Swap by Swap: Fitting an Antibody to a Helical Bacterial Protein

Target, a conserved protein from Coprothermobacter (possibly one domain of it): MDSTKDRVLKNLRRIDGQIRGIESMISEGRSCSEILYQIVAAREALKRVGVEIAKQHICQRTSEGEDMEQEIEKIIKIIASLS
Starting binder, an antibody Fv with heavy and light variable domains: VH: QVQLVQSGAEVKKPGSSVKVSCKASGGKVPVAFIGWVRQAPGQGLEWVGSVGTLLGRTNYARKFQGRVTITADKSSNIAYMELTSLRFEDTAVYYCAREAFYPSRADPDLWLAVLDVWGQGTTVTVSS VL: QSALTQPPSASGSPGQSVTISCTGTYNDDEDDFYVSWYQQHAGKVPKLMIFENNRRPSGVPDRFSGSKSGNTASLTVSGLQAEDEADYYCSSYDILDHVIVFGGGTKLTVL

Predicted structure:
Amino acid sequence: MDSTKDRVLKNLRRIDGQIRGIESMISEGRSCSEILYQIVAAREALKRVGVEIAKQHICQRTSEGEDMEQEIEKIIKIIASLS
Amino acid sequence: QVQLVQSGAEVKKPGSSVKVSCKASGGKVPVAFIGWVRQAPGQGLEWVGSVGTLLGRTNYARKFQGRVTITADKSSNIAYMELTSLRFEDTAVYYCAREAFYPSRADPDLWLAVLDVWGQGTTVTVSS
Amino acid sequence: QSALTQPPSASGSPGQSVTISCTGTYNDDEDDFYVSWYQQHAGKVPKLMIFENNRRPSGVPDRFSGSKSGNTASLTVSGLQAEDEADYYCSSYDILDHVIVFGGGTKLTVL
């Protein structure tokens, strides 16, 4: 039905794997910098998922003829806060 | 090098429960995840489930959902697998193994798991 | 959950090469299909031989090699020796459910 939804869910599953990797590194006493690099990688992966969701939402509502001006501004603000 | 040492053989009646232990020792780093695999006589390997030793999070194969409980005590480095409502077909050797998570070389954002260190196995026999 | 199919047996003579296949049946995305191989001698515990399709852990001889094409992974044992007689299991990690799946196993006989 929705190939973007499937892609988003697959990426979320990959991010869950990254979280398990972080858990593994903490359990094993890996260095702080190794752990922090992986936390950053997971955050960037989540940000990419957020952008993808926003793109789908805007595209769907615009194709349905809705004025998205306020919603786009809100979405941009949310995405900027992920930085 | 890490070693996994399991509790001794068990003979159980149908309908009862068994709890197998797995102690990790000898490694430079703590074992982060412990998985459980069983093998019925003359049969193949079957993954039962796993536990993370830090947070206690579990994953179970669908076949065992509702009958298995896997736990870990990080203070003692012992993991446990308890299987309830035993049936004759639960007769098997039960292995614990370290589930090693690693980032894929081909796609470093993808984390995969293997069973790289195995315990000696615990024979559980279910008979009347 | 995913399923992995292996032939039940394989055989070869000393010095020959034998290839054991492992085919995934539930995975529509070939980029997410990564296979490990385990060797189990009779009465012994399994040993990891190959991971991530073609990587060998330390201590595994280079005559054991792995490959993948599409949803089919292969383990190749070259220069076959008597001690290679064992059961061989493929395995994959299902990233959706965070579970490990095994194939049914292949009994390798050295003639």

The site lies on the target's helices and is rich in positive charge: Lys10, Arg13, Arg14, Arg20 and Arg48 all sit there, with acidic Asp16, Glu23 and Glu28 among them. Small residues such as Gly17 and Gly21 leave room for larger side chains. In the starting model, heavy Phe101 and Trp111 lie against the helices, heavy Asp107 and Asp109 pair with Arg14 and Arg48, and light Asp29 and Asp32 reach Lys10.

Residues marked heavy or light belong to the binder, and each chain is numbered sequentially from 1. Every structure and every effect on binding here is a model's computed estimate, not a laboratory measurement. Each round makes one or two swaps in the reference, the best design so far, and a variant predicted to do better becomes the new reference.

Problem: Will the target be bound less tightly, by prediction, after heavy proline 30 to aspartate together with heavy phenylalanine 101 to tyrosine?
Solution: No, about equally tightly, so the reference stays. Heavy Pro30 rests on the target's Glu28; Asp30 shifts to Ser27, with a backbone-to-backbone hydrogen bond. Heavy Tyr101 lies on the target's Arg20 just as Phe101 does, while heavy Phe33 loses touch with Ser24. Probably little changes because the aromatic ring over Arg20 is kept.

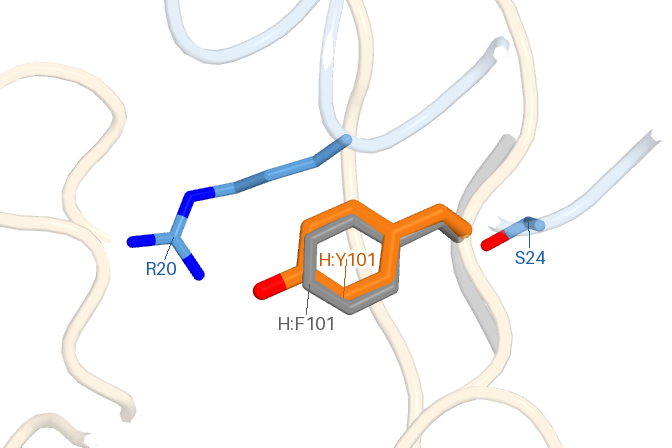
Heavy phenylalanine 101 (gray) to tyrosine (orange), with the target's Arg20 and Ser24 in blue. Only one of the repeated predictions is pictured each time, with dashes for its possible hydrogen bonds; the discussion ignores those that don't recur across predictions.

Problem: I would like to ask, if you don't mind, whether heavy leucine 110 to aspartate with light tyrosine 93 to tryptophan is bad news for the predicted binding.
Solution: Neither good nor bad, so the reference is unchanged. Heavy Leu110 packs against the target's Arg14, and Asp110 forms a salt bridge with it instead. Light Tyr93 has only a slight contact with Arg20, which Trp93 gives up. Light His98 gains contact with Gly17, but heavy Asn59 loses its hydrogen bond to Arg20. The new charge pair may simply be offset by such losses.

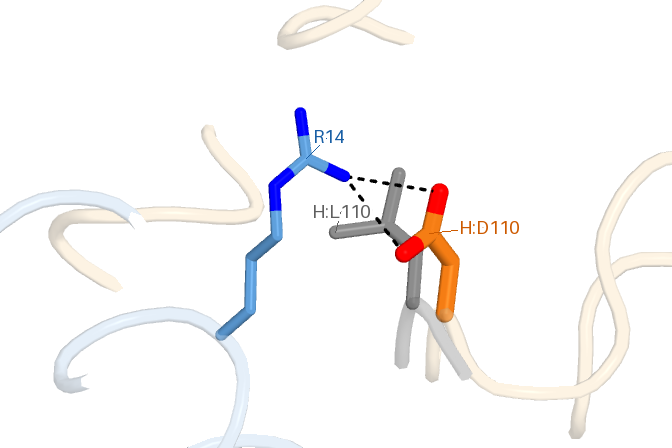
Heavy leucine 110 to aspartate, beside the target's Arg14.

Problem: Tag the heavy phenylalanine 101 to tryptophan variant with one of: better, worse, tie, for predicted binding.
Solution: Better, and it becomes the new reference. Phe101 covers the target's Arg20; Trp101 covers Arg20 and Gly17 as well. This comes despite losses elsewhere: heavy Phe33 leaves Ser24, heavy Asn59 drops its hydrogen bond to Arg20, and light Leu96 no longer packs on Arg13. The swap is made alone, so the gain is its own, and the likely reason is the larger aromatic surface.

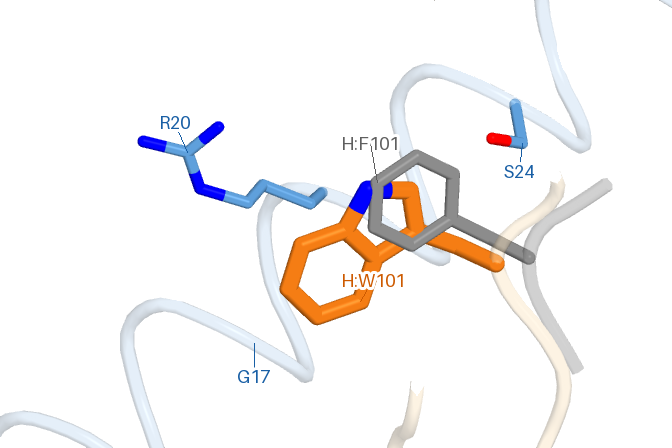
Heavy phenylalanine 101 to tryptophan, with the target's Gly17, Arg20 and Ser24.

Problem: Rate heavy phenylalanine 33 to tyrosine plus light leucine 96 to tyrosine: is it predicted to help, hurt, or be neutral?
Solution: It hurts, by prediction, and the reference stays. Heavy Tyr33 keeps Phe33's packing on the target's Arg20 and Glu23 and adds a hydrogen bond to Glu23. Light Tyr96 packs on Lys10 and Arg13, but the backbone hydrogen bond that residue 96 makes to Arg13 is gone. Several contacts are even gained elsewhere, so the contacts don't really explain the result, and the two swaps can't be told apart.

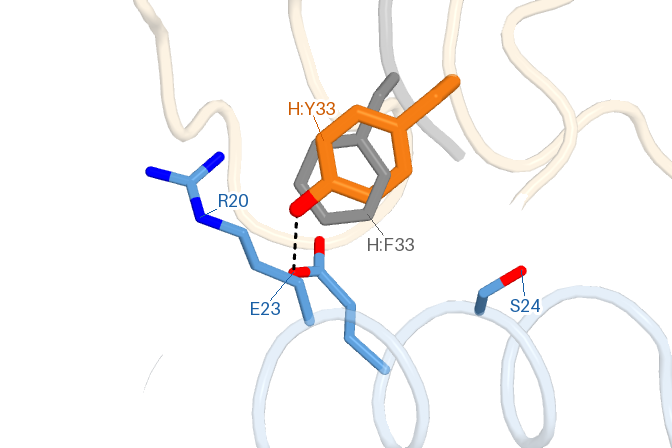
Heavy phenylalanine 33 to tyrosine, with the target's Arg20, Glu23 and Ser24.

Problem: Will the target be bound less tightly, by prediction, after heavy aspartate 109 to histidine?
Solution: Yes, less tightly, and the swap is not kept. Asp109 forms a salt bridge with the target's Arg48, and its backbone hydrogen-bonds to Gln18. His109 has neither, only light contact with Gln18 and Ala41. Histidine can carry some positive charge, which probably suits a place beside an arginine poorly.

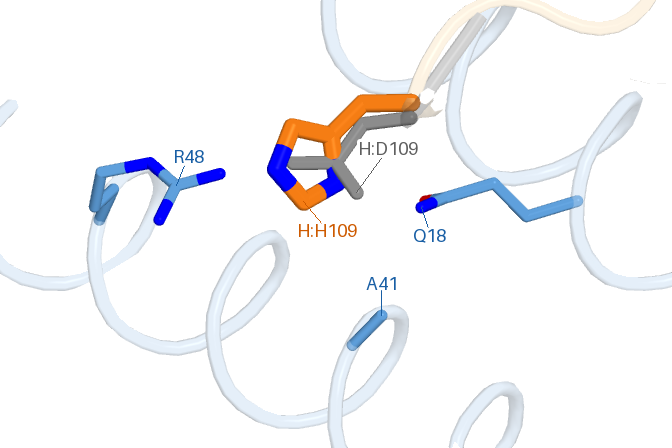
Heavy aspartate 109 to histidine, with the target's Gln18, Ala41 and Arg48.

Problem: I would like to ask, if you don't mind, whether heavy arginine 57 to valine with light leucine 96 to aspartate is bad news for the predicted binding.
Solution: Yes, it's bad news, and the reference stands. Heavy Arg57 has a salt bridge with the target's Asp16, though it also sits near the like-charged Arg20; Val57 makes no steady contact. Light Leu96 packs on Lys10 and its backbone hydrogen-bonds to Arg13, whereas Asp96 only grazes both. Light His98 also loses a hydrogen bond to the backbone of Arg13. The short, polar Asp96 probably gives up useful packing, but the swaps come as a pair and the blame can't be divided.

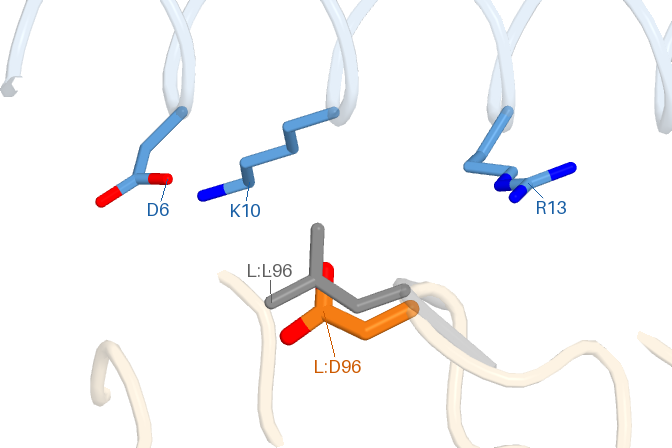
Light leucine 96 to aspartate, with the target's Asp6, Lys10 and Arg13.

Problem: Tag the variant carrying heavy valine 29 to serine and light leucine 96 to methionine with one of: better, worse, tie, for predicted binding.
Solution: Better, and both swaps carry forward. Heavy Ser29 still lies against the target's Glu28, as Val29 does. Light Met96 keeps the packing on Lys10 and the backbone hydrogen bond to Arg13, and adds Leu9. Light Ile95 gains Arg13, while heavy Trp111 loses Met25. Methionine's long, greasy side chain may explain the reach to Leu9, although serine's share is unknown.

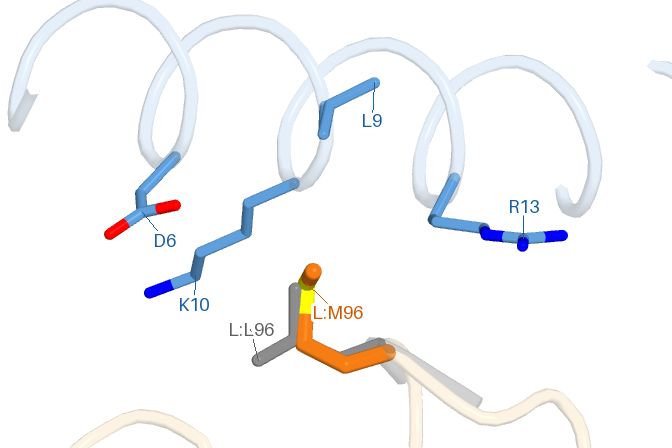
Light leucine 96 to methionine, with the target's Asp6, Leu9, Lys10 and Arg13.

Problem: Rate heavy proline 30 to glutamine plus heavy tryptophan 111 to histidine: is it predicted to help, hurt, or be neutral?
Solution: It hurts, by prediction, so neither swap is kept. At heavy 30, the backbone hydrogen bond to the target's Ser27 survives. Trp111 spreads over Gly17, Gln18, Gly21 and Gln38, but His111 covers only Gly17 and Gln18. The smaller ring probably leaves part of the surface uncovered, though the pair isn't tested separately.

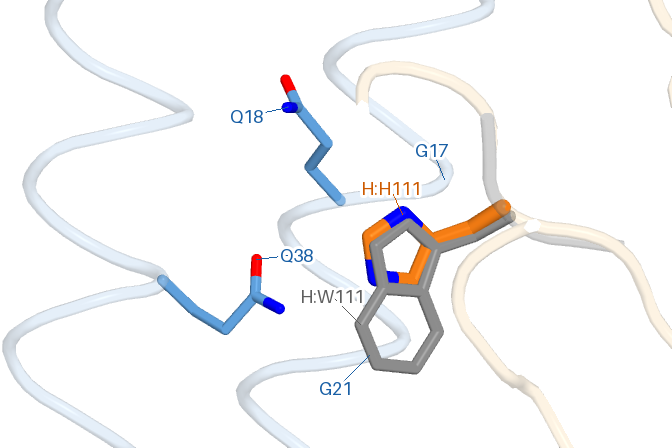
Heavy tryptophan 111 to histidine, with the target's Gly17, Gln18, Gly21 and Gln38.

Problem: Will the target be bound less tightly, by prediction, after heavy serine 29 to tyrosine together with light aspartate 32 to leucine?
Solution: No, about equally tightly, and the reference remains. Heavy Ser29 touches the target's Glu28; Tyr29 spreads over Ser27, Glu28 and Gly29. Light Asp32 has a salt bridge with Lys10, and Leu32 replaces it with a faint contact to Arg14. Heavy Trp111 regains Met25, and light Ile95 and Met96 pick up Arg14 and Arg13. The added packing may balance the lost charge pair.

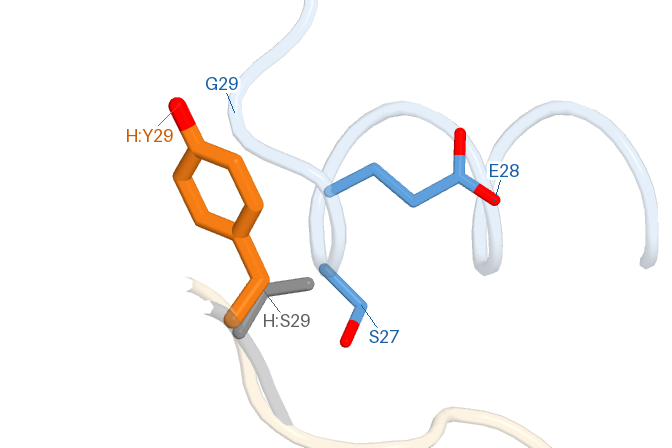
Heavy serine 29 to tyrosine, with the target's Ser27, Glu28 and Gly29.

Problem: I would like to ask, if you don't mind, whether heavy proline 103 to glutamine with light histidine 98 to glutamine is bad news for the predicted binding.
Solution: No, it's good news, and the pair becomes the new reference. Heavy Pro103 has no steady contact, and Gln103 only brushes the target's Gln38. Light His98 packs on Arg13 and Asp16 and hydrogen-bonds to Asp16; Gln98 hydrogen-bonds to both and still packs on Arg13. Heavy Asn59 also regains its hydrogen bond to Arg20, and heavy Trp111 its contact with Met25. A neutral amide can suit a positive and a negative neighbor at once, which may be the reason, but the swaps aren't separated.

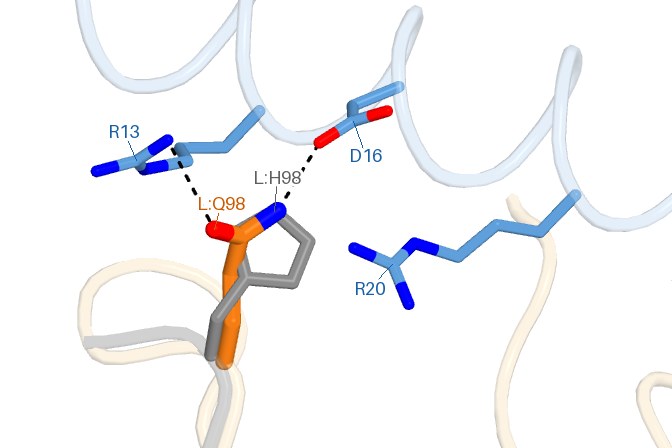
Light histidine 98 to glutamine, with the target's Arg13, Asp16 and Arg20.

Problem: Tag the variant carrying heavy phenylalanine 33 to asparagine and light methionine 96 to tyrosine with one of: better, worse, tie, for predicted binding.
Solution: Worse, and the reference holds. Heavy Phe33 packs on the target's Arg20 and Glu23; Asn33 trades this for hydrogen bonds to Arg20 and Ser24. Light Tyr96 keeps Lys10 and the backbone hydrogen bond to Arg13, but loses the packing on Leu9 and Arg13. Lost packing at both positions is the likely cause, in shares unknown.

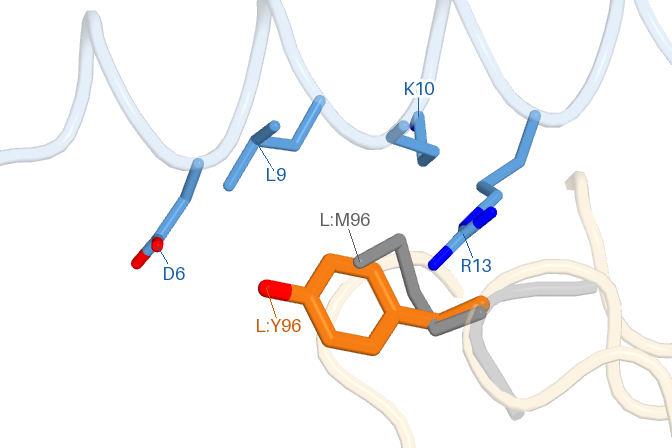
Light methionine 96 to tyrosine, with the target's Asp6, Leu9, Lys10 and Arg13.

Problem: Rate heavy glutamine 103 to tyrosine plus light glutamine 98 to aspartate: is it predicted to help, hurt, or be neutral?
Solution: It hurts, by prediction, and the reference is kept. Heavy Tyr103, like Gln103, only brushes the target's Gln38. Light Gln98 bonds to Arg13 and Asp16; Asp98 gives up both for a salt bridge with Arg20, and its negative charge now sits near that of Asp16. Heavy Asn59 loses its hydrogen bond to Arg20 too. Repulsion from Asp16 is a plausible cause, though the swaps are paired.

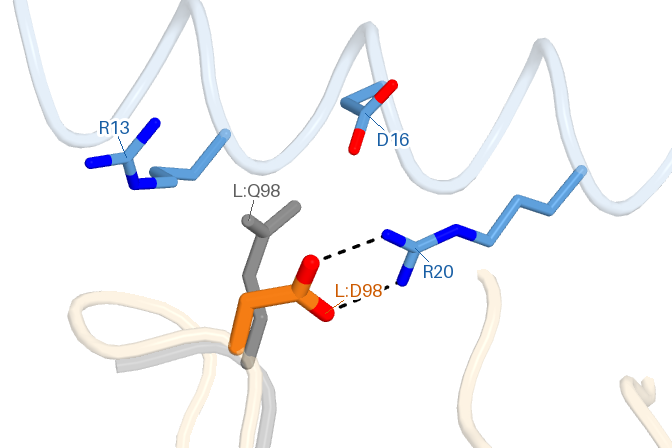
Light glutamine 98 to aspartate, with the target's Arg13, Asp16 and Arg20.

Problem: Will the target be bound less tightly, by prediction, after heavy aspartate 109 to tyrosine?
Solution: No, about equally tightly, so the reference stays. Asp109 has its salt bridge with the target's Arg48. Tyr109 hydrogen-bonds to Arg48 instead and packs on Gln18, Ala41 and Arg48, while heavy Asp107 loses its salt bridge with Arg14. Tyrosine's larger surface probably makes up for the missing charge.

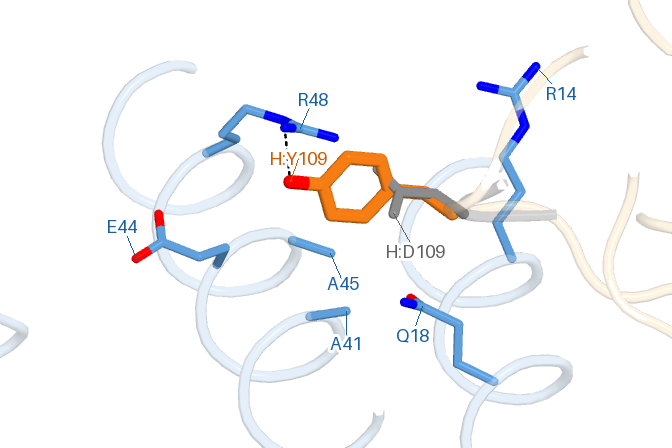
Heavy aspartate 109 to tyrosine, with the target's Arg14, Gln18, Ala41, Glu44, Ala45 and Arg48.

Problem: I would like to ask, if you don't mind, whether heavy arginine 57 to tyrosine with light isoleucine 95 to methionine is bad news for the predicted binding.
Solution: Neither good nor bad, and nothing carries forward. Heavy Arg57 has its salt bridge with the target's Asp16, and Tyr57 only grazes Arg20. Light Ile95 packs on Arg13, while Met95 reaches Lys10, Arg13 and Arg14. Heavy Ser29 and Asn59 lose their contacts with Glu28 and Arg20. Methionine's wider packing may offset these losses.

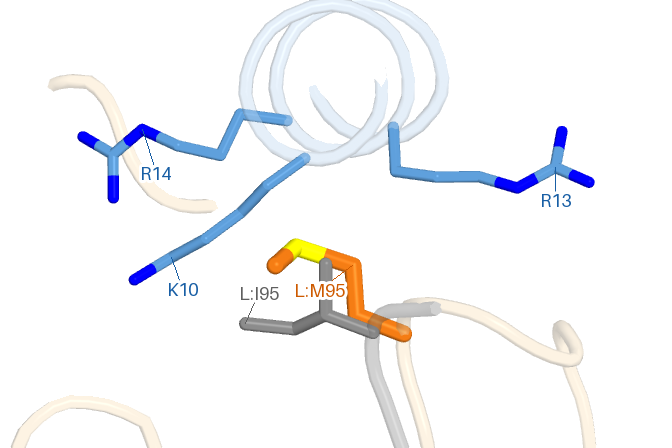
Light isoleucine 95 to methionine, with the target's Lys10, Arg13 and Arg14.

Problem: Tag the heavy leucine 54 to glutamate variant with one of: better, worse, tie, for predicted binding.
Solution: Tie, and the reference is unchanged. Leu54 packs on the target's Glu23; Glu54 packs on Glu23 and Ser27 and hydrogen-bonds to Ser27. That new bond may pay for placing a second acid beside Glu23.

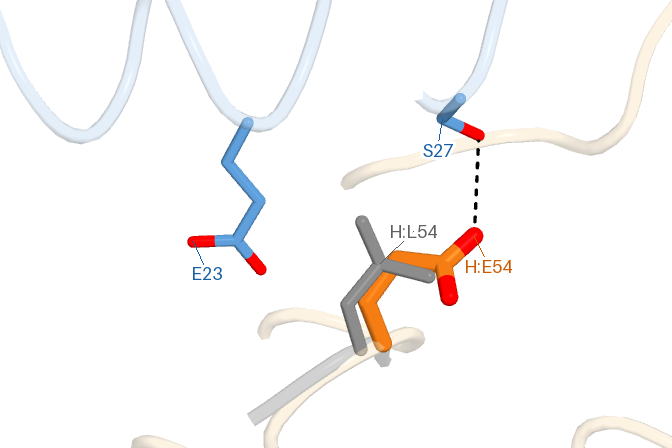
Heavy leucine 54 to glutamate, with the target's Glu23 and Ser27.

Problem: Rate heavy aspartate 109 to glycine: is it predicted to help, hurt, or be neutral?
Solution: Neutral, by prediction, so the reference stays. Asp109's salt bridge with the target's Arg48 disappears, and Gly109 only skims Arg14 and Gln18. Light Asp32 also stops packing on Lys10. The contacts alone would suggest a loss, so the Arg48 salt bridge seems to count for little in the model.

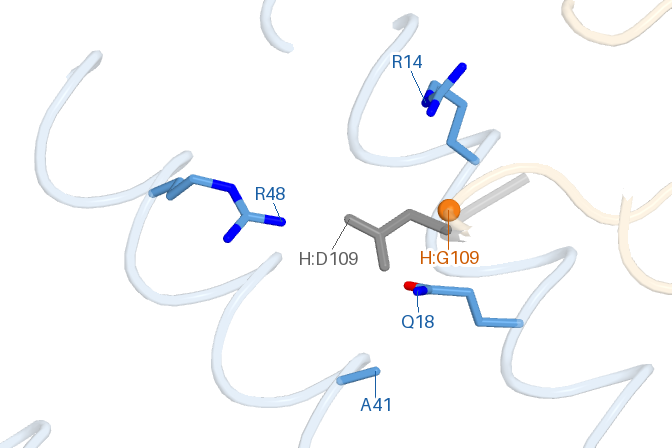
Heavy aspartate 109 to glycine, with the target's Arg14, Gln18, Ala41 and Arg48.

Problem: Will the target be bound less tightly, by prediction, after heavy valine 31 to leucine?
Solution: No, about equally tightly, and the reference stands. Val31 and Leu31 both make only a faint contact with the target's Ser27, so the extra bulk probably finds nothing to cover.

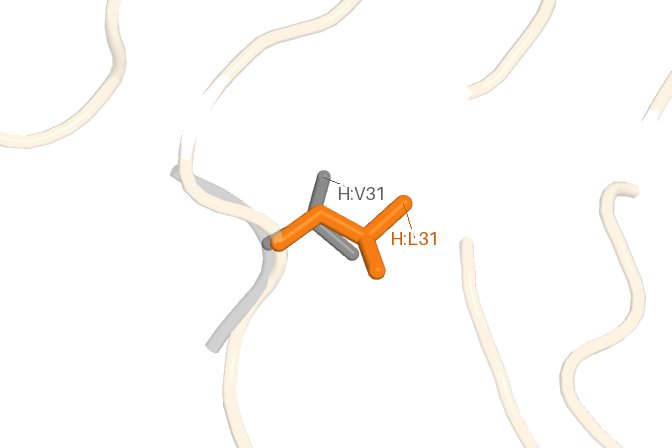
Heavy valine 31 to leucine, with no target residue close enough to be drawn.

The last reference is therefore the best design overall. It carries heavy Ser29, Trp101 and Gln103 and light Met96 and Gln98, and is predicted to bind far better than the start, with a confidently modelled interface.

Final binder, heavy and light variable domains: VH: QVQLVQSGAEVKKPGSSVKVSCKASGGKSPVAFIGWVRQAPGQGLEWVGSVGTLLGRTNYARKFQGRVTITADKSSNIAYMELTSLRFEDTAVYYCAREAWYQSRADPDLWLAVLDVWGQGTTVTVSS VL: QSALTQPPSASGSPGQSVTISCTGTYNDDEDDFYVSWYQQHAGKVPKLMIFENNRRPSGVPDRFSGSKSGNTASLTVSGLQAEDEADYYCSSYDIMDQVIVFGGGTKLTVL

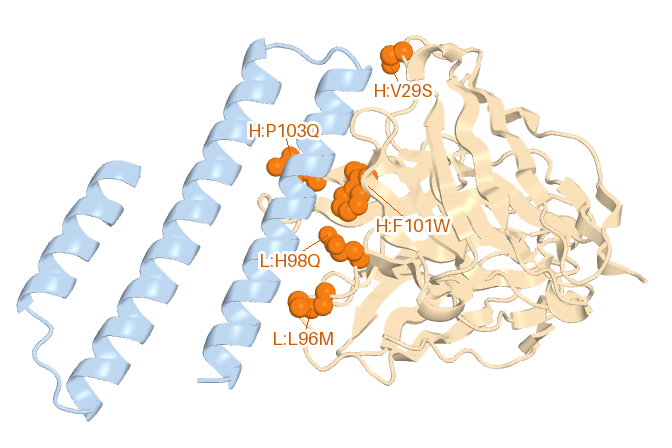
The whole final complex, target pale blue and binder pale orange, with the side chains that differ from the start as orange spheres.

What does this target want from a binder? The predictions favor broad aromatics from the heavy chain over the helices. Position 101 wants tryptophan, over Arg20 and Gly17, the clearest lesson because that swap was made alone. Position 111 also seems to want tryptophan, since histidine there came with a loss, though in a pair. Phenylalanine looks best kept at heavy 33: tyrosine and asparagine both sat in losing pairs, each alongside a tyrosine at light 96.

On the light chain, position 96 favors a long, greasy side chain, methionine above all, near Leu9, Lys10 and Arg13; aspartate and tyrosine appeared there only in losing pairs. Position 98, between Arg13 and Asp16, favors neutral, hydrogen-bonding glutamine, and an acid near Asp16 is best avoided.

Acids suit the positive patch, but not every salt bridge seems essential. Heavy 109 tolerates tyrosine or glycine and should avoid histidine. Heavy 110 accepts leucine or, in a tied pair, aspartate. Light Asp32 gave way to leucine in another tied pair. Heavy Asp107 and light Asp29, facing Arg14 and Lys10, were never swapped, so their worth is untested. Heavy 57 is unsettled: its arginine pairs with Asp16, yet tyrosine tied and valine lost, both in pairs. Heavy 31 and 54 look tolerant of the single changes tried, so they offer little to gain from similar swaps.